User: The target is the bacterial putative regulatory protein JCM19038_395: MSEKLMNIGFGNVVPSDRIISIIQPDSAPTKRLIQQFRERKLVIDATNGRKTRSMILLDSQHIVLSAVQPETISQRLTED
The starting minibinder is: LYIVRFPLKGGQSIYVPLRPEGEPGPPVRLELPDGRAPSPSSELIDIRVVRLSEDELALEQEFRDGDRTFTVRVIADLRRRRSQ

Folding the sequences together gives this model.
């Protein structure tokens, strides 16, 4: 079966069934986690240079950064 | 699929899509080692990704609420389990 893909802004997509958590990255702990993943080259930046509004953890141990609000991403998961 | 929302201090939220066994994609569940879930008075103070085993990945979150700290784990089963 094909994985369902979800739009996370600017034409970027993620496999929606691999999402573990969606977090607004405004706290010091979330910023530290993103930096740790960036140092390991495990960050996928899908913001197109806009403000990061969501940090999306995938089951592949990657963090995807999106300019789409976490609430919107969550709603898109339930629209299927 | 069932999405749990943890509202936090400062108007922030964490969303967790819980996925049971038998559906497409890896199962996702919650563990509460201290028996507590976060609330709007809770503040996230640490977050990390931990590989618990070959088949399990955890997002470990530590919260402070008043003088109490506690942990919430989001556990993903990395084995694919779906009917063909």
């Amino acid at each position: 079966m094909s994985e369902k893909l979800m739009n996370i802004g600017f034409g970027n997509v993620v496999p929606s069934d691999r999402i573990i958590s969606i977090i607004q990255p405004d706290s010091a702990p979330t910023k530290r986690l993103i930096q740790q993943f960036r140092e390991r080259k495990l960050v996928i930046d899908a913001t197109n240079g806009r403000k990061t509004r969501s940090m999306i953890l995938l089951d592949s141990q990657h963090i995807v950064l999106s300019a789409v609000q976490p609430e919107t991403i969550s709603q898109r998961l339930t629209e299927d | 699929l069932y999405i749990v929302r943890f509202p936090l201090k400062g108007g922030q939220s964490i969303y967790v899509p819980l996925r049971p066994e038998g559906e497409p994609g890896p199962p996702v569940r919650l563990e509460l080692p201290d028996g507590r879930a976060p609330s709007p008075s809770s503040e996230l103070i640490d977050i990390r990704v931990v590989r618990l085993s070959e088949d399990e990945l955890a997002l470990e979150q530590e919260f402070r609420d008043g003088d109490r700290t506690f942990t919430v784990r989001v556990i993903a089963d990395l084995r694919r389990r779906r009917s063909q």
Where do they meet?

Reply: The binder's second strand pairs with the target strand around Ile22. Neighbouring strands cover a largely nonpolar surface, including target Ile20, Ile23, Leu33, Phe37 and Leu77. All structures and outcomes here are computed, not measured.

User: Is R51P/L59F harmful or helpful?

Reply: Neither, the predictions suggest. Binder Phe59 keeps leucine's contact with target Leu57 and also reaches Ser21 and Ile23, while position 51 still only grazes target Gln61. The extra contact brings no evident benefit, and neither replacement is kept.

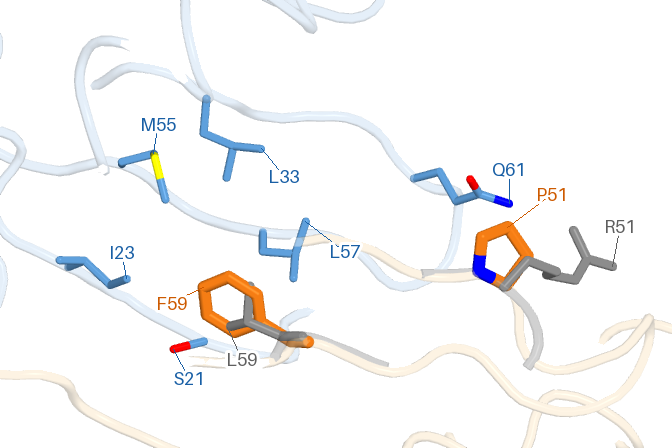
R51P/L59F near target Ser21, Ile23, Leu57 and Gln61, with old side chains gray, new ones orange and target residues blue. Only one of the repeated predictions is pictured each time, with dashes for its possible hydrogen bonds; only those that persist from model to model count as bonds in the text.

User: Up, down or flat: how does P24I/A76F affect binding?

Reply: Predicted binding is far down, with no reliable placement of the binder. Its Ala76 sits against target Ile20, where a ring may not fit, though losing the loop's Pro24 could also matter.

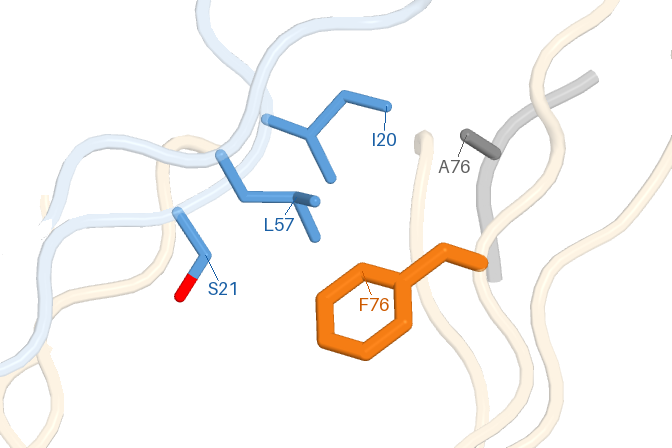
A76F near target Ile20, Ser21 and Leu57.

User: Sort R19I/R80K: stronger binder, weaker or no change?

Reply: No real change is predicted, so the start stands. Binder Ile19 gives up arginine's hydrogen bonds to the backbone of target Asp17 and Ile19, which seem dispensable here. Position 80 makes no lasting contact either way.

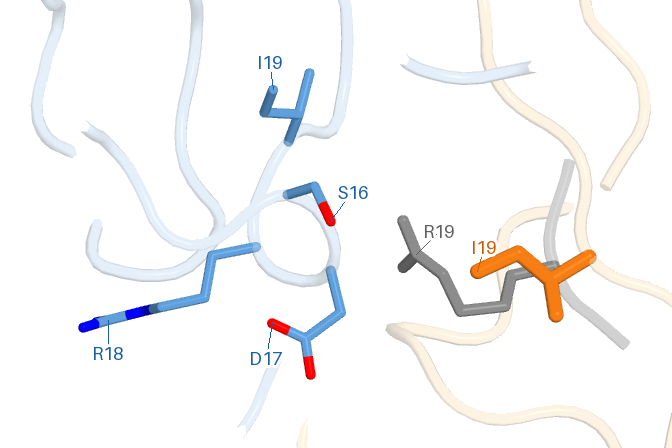
R19I near target Asp17 and Ile19.

User: Does I3Q/R80I improve binding?

Reply: No, it is predicted to weaken it. Binder Gln3 hydrogen-bonds to target Ser74 but loses isoleucine's contact with Leu77. With position 80 off the interface, the lost nonpolar packing is the likelier cause.

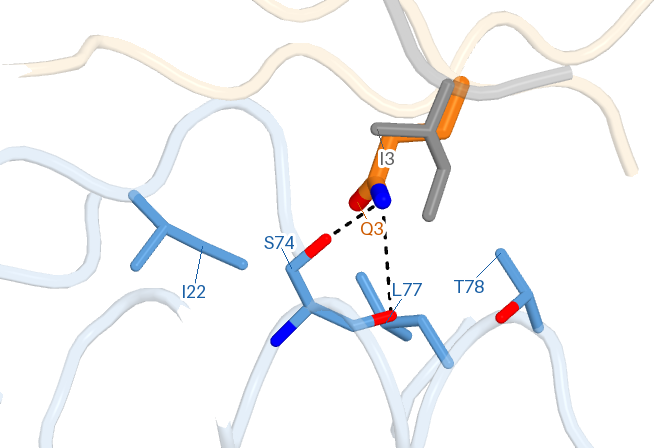
I3Q near target Ser74, Leu77 and Thr78.

User: Does L1Y/L78Y hurt or help?

Reply: It hurts, in the model. Binder Tyr1 still touches target Leu77, Tyr78 sits closer against target Asp59, and each hydrogen-bonds to its partner's backbone. These gains leave the decline unexplained.

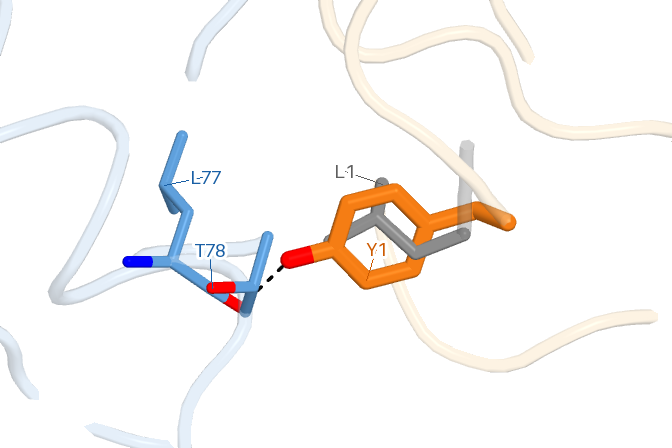
L1Y near target Leu77 and Thr78.

User: Up, down or flat for Y15R/V49A?

Reply: Down, as predicted binding goes. Binder Arg15 keeps the strand pairing with target Ile22 and hydrogen-bonds to Ser74, but loses the backbone bond to Ser21. Ala49 retains target Phe37 while losing Leu33 and Leu57. Either loss could matter.

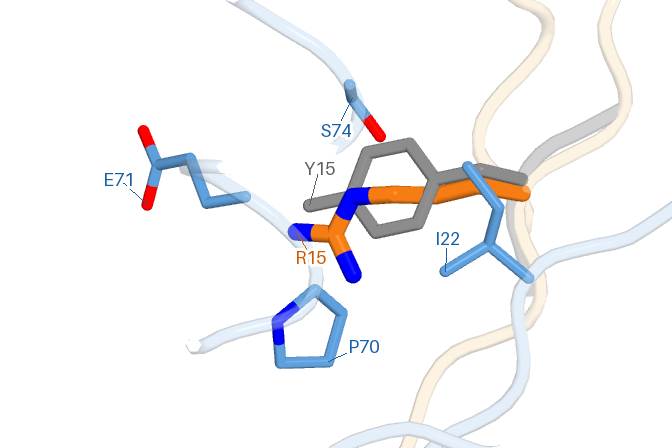
Y15R near target Ile22, Pro70, Glu71 and Ser74.

User: Which bin does S13V/Q61F belong in?

Reply: Stronger binder, by prediction, and it becomes the best design so far. Binder Phe61 rests on target Ile23, where glutamine had no stable contact. Val13, like serine, only skims target residues 22 to 24, but valine favors strands. Both covering Ile23 and steadying the strand may contribute.

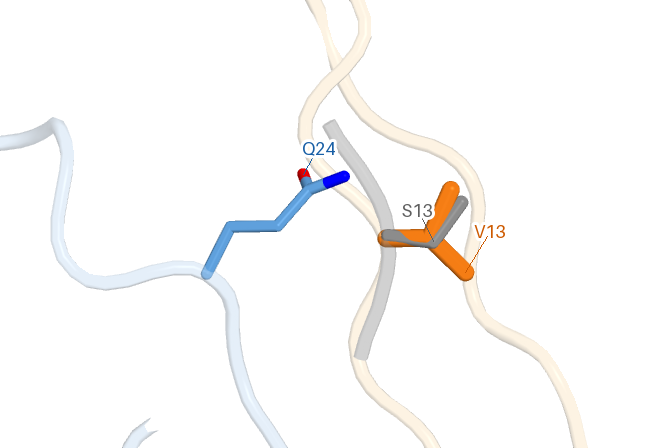
S13V near target Gln24.

User: Does V49T/E54R improve binding?

Reply: Yes, it is predicted to, and both replacements carry forward. Binder Thr49 keeps valine's branched shape and its contact with target Phe37, but loses Leu57. Position 54, in a loop, stays clear of the target. The contacts do not explain the gain.

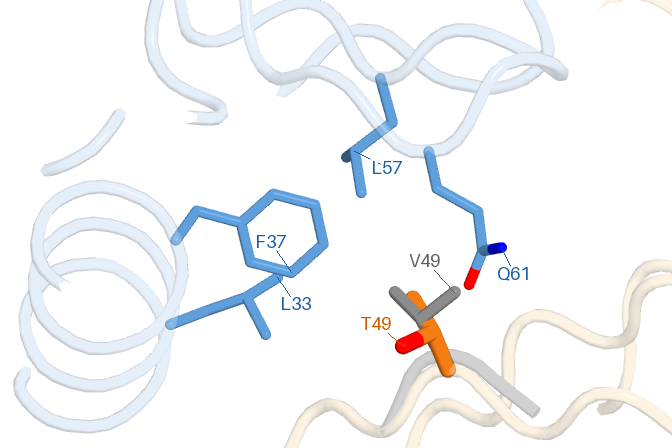
V49T near target Leu33, Phe37 and Leu57.

User: Is I14V/F61W harmful or helpful?

Reply: Very harmful, the model suggests. Both binder positions still touch target Ile23, and Trp61 also reaches Ser21, while binder Tyr15 loses its backbone bond to that serine. A shorter side chain paired with a bulkier ring may upset the fit.

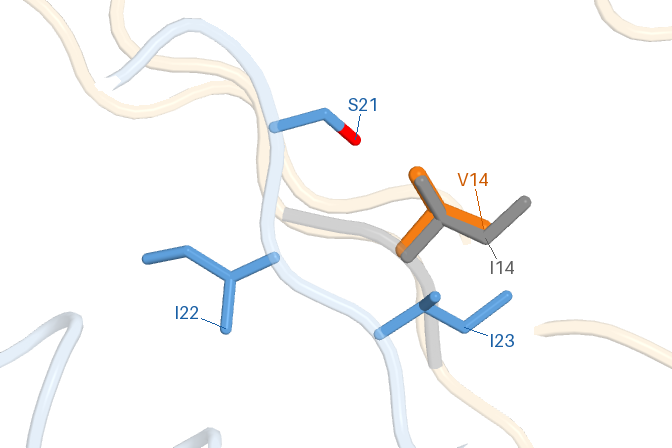
I14V near target Ser21, Ile22 and Ile23.

User: Which way does P17I/L59Q move binding?

Reply: Down, in the predictions. Unlike proline, binder Ile17 has a backbone NH, and it pairs with target Ile20 while keeping proline's contacts. Gln59 trades packing on that same Ile20 for a hydrogen bond to Ser21, and binder Leu1 leaves target Leu77. Lost nonpolar contact may outweigh the new bonds.

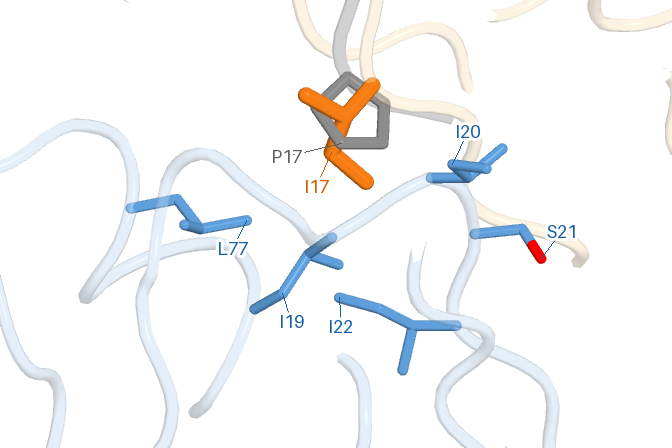
P17I near target Ile19, Ile20 and Leu77.

User: Stronger, weaker or unchanged with Y15S/R19W?

Reply: Much weaker, by prediction. Binder Ser15 keeps the backbone bonds but loses tyrosine's packing against target Ile22, Pro70, Glu71 and Ser74. Trp19 lies against target Ser16 and Asp17 without arginine's hydrogen bond. Since position 19 tolerated isoleucine earlier, the missing tyrosine ring is the main suspect.

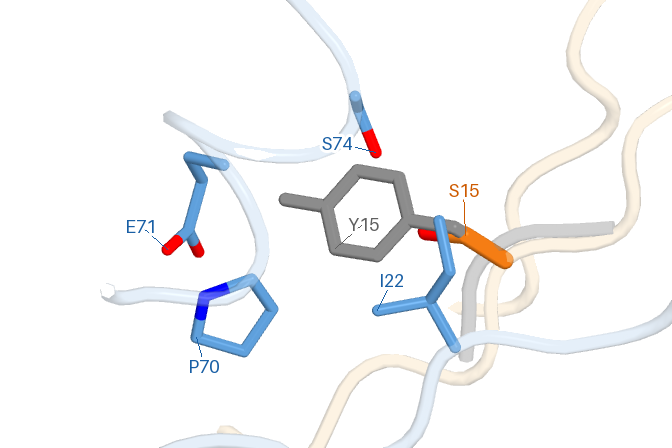
Y15S near target Ile22, Pro70, Glu71 and Ser74.

User: Is binding improved by I14V/L44R?

Reply: No, it is predicted to be far worse, and the binder finds no convincing position. The replacements shorten the side chain on target Ile23 and put a charge where leucine meets target Pro29. I14V features in both this decline and an earlier one, but never alone.

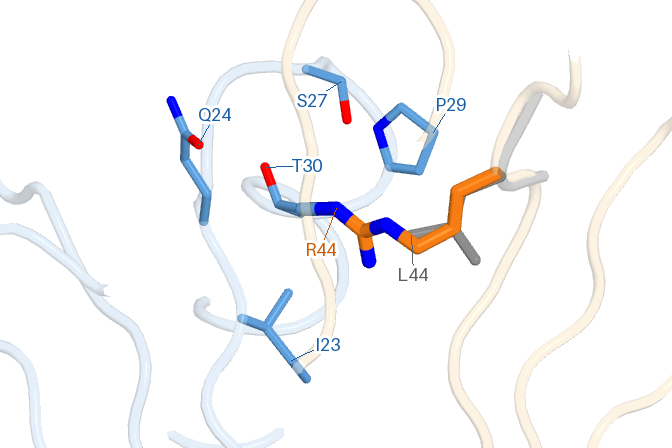
L44R near target Ser27, Pro29 and Thr30.

User: Is Y15I/L57I a help or a harm?

Reply: A large predicted harm, leaving the binding arrangement uncertain. Isoleucine probably cannot reproduce binder Tyr15's broad contact with target Pro70, Glu71 and Ser74, although the altered branching at binder position 57, beside target Asp59 and Gln61, may contribute.

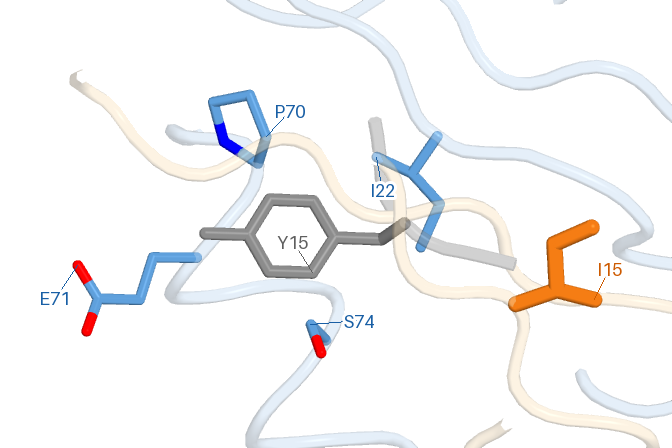
Y15I laid onto the earlier design's pose, near target Ile22, Pro70, Glu71 and Ser74.

User: Up, down or flat with I45E/R81N?

Reply: The prediction is down. Binder Glu45 preserves the backbone bond to target Arg32. Asn81 loses arginine's salt bridge to target Asp59 and its contact with Arg18. That pairing plausibly matters, despite the like charge on Arg18.

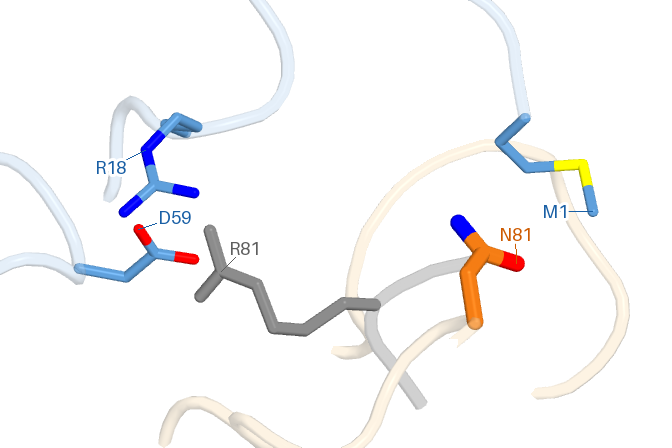
R81N near target Arg18 and Asp59.

User: Where does R54E/F61L sort?

Reply: As a predicted weaker binder. Binder Leu61 hardly reaches target Ile23, which phenylalanine covers, and binder Leu59 slips off target Ile20. Glu54 makes no contact, but it undoes part of an earlier gain, so the cause is ambiguous.

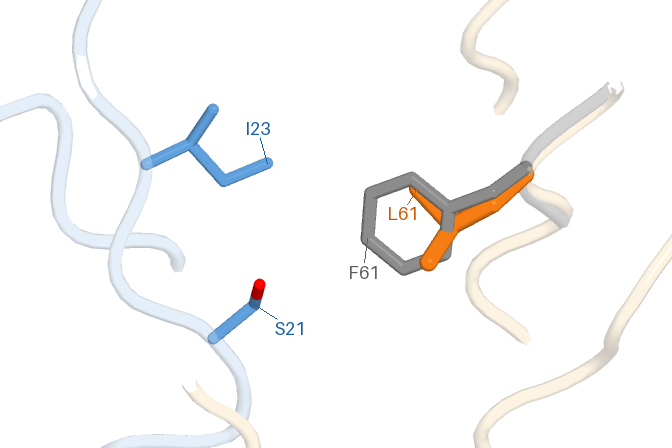
F61L near target Ser21 and Ile23.

User: Does P17A/S39T improve binding?

Reply: Yes, according to the model, making this the best design so far. Binder Ala17 gives up proline's packing on target Ile19, Ile20 and Leu77 but forms a backbone bond with Ile20. Binder Val74 also meets that residue, while position 39 stays off the interface. Extended strand pairing may help, though Ile17 made the same bond in a step that fared worse.

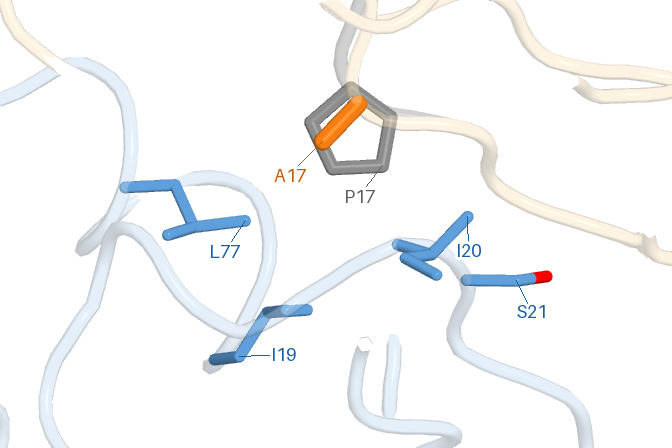
P17A near target Ile19, Ile20 and Leu77.

User: Harmful or helpful: I3K/F61L?

Reply: Harmful, the predictions indicate. Binder Lys3 hydrogen-bonds to the backbone of target Ser74 but leaves Leu77, much as glutamine did. Leu61 again only brushes target Ile23. Both replacements appear to sacrifice nonpolar contact.

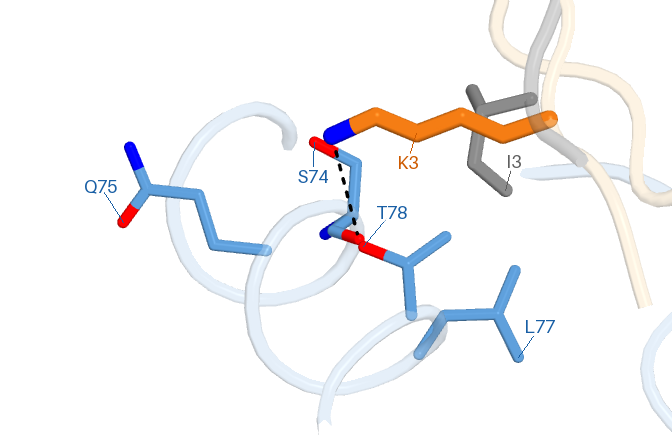
I3K near target Ser74, Leu77 and Thr78.

User: How does L1Q/Q12E affect binding: up, down or flat?

Reply: About flat in the model, so neither is kept. Binder Gln1 largely lets go of target Leu77. Glu12 keeps the hydrogen bond to target Ser27 but loses the one to Gln24's backbone. These peripheral contacts seem forgiving.

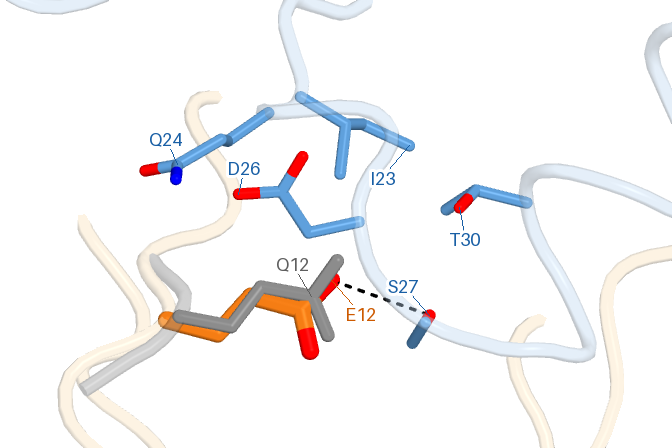
Q12E near target Gln24, Asp26 and Ser27.

User: Which bin takes R19L/L57E?

Reply: Predicted weaker binder, by a wide margin. Binder Leu19 loses contact with target Asp17. Glu57 hydrogen-bonds to target Gln61 but leaves Asp59, and binder Arg81 loses a salt bridge to Asp17. Given the earlier tolerance for Ile19, repulsion between Glu57 and target Asp59 is a plausible cause.

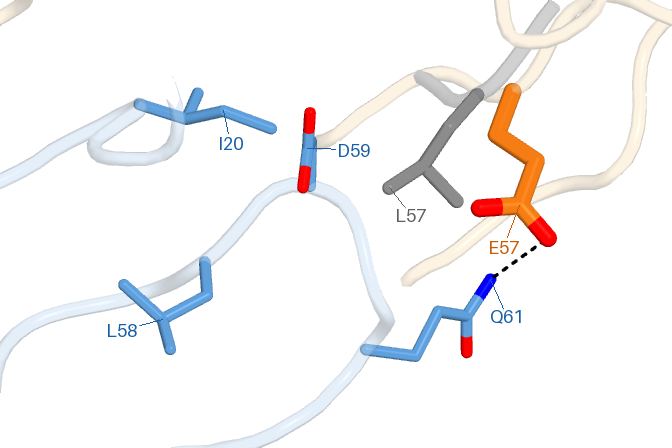
L57E near target Asp59 and Gln61.

User: Which design is best overall?

Reply: The one carrying S13V/P17A/S39T/V49T/E54R/Q61F, which is predicted to bind far better than the start and has a confidently modelled interface.
Its sequence is: LYIVRFPLKGGQVIYVALRPEGEPGPPVRLELPDGRAPTPSSELIDIRTVRLSRDELALEFEFRDGDRTFTVRVIADLRRRRSQ

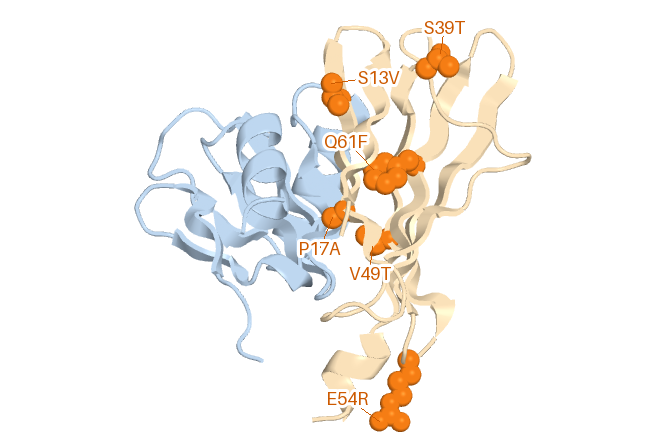
The final complex, with the target pale blue, the binder pale orange and side chains that differ from the start as orange spheres.

User: What does this target want from a binder?

Reply: Every step changes two residues, so single-position lessons are inferences. The predictions favor a binder strand paired along target Ile20 to Gln24, with alanine at binder position 17 offering a backbone NH and tyrosine at 15 lying against target Pro70, Glu71 and Ser74.

Around that strand they favor well-fitted nonpolar binder side chains: Ile14 and Phe61 on target Ile23, Leu59 on target Ile20, and Ile3 on target Leu77. Binder Leu44, Ile47 and Thr49 cover the helix from target Pro29 to Phe37. At the edge, binder Asp46 pairs with target Arg32, and binder Arg81 with target Asp17 and Asp59.

The predictions argue against removing the binder's ring at 15, shortening 14, resizing Phe61, adding bulk at 76 or placing an acid at 57. They also disfavor trading the nonpolar packing at binder positions 3 and 59 for a hydrogen bond.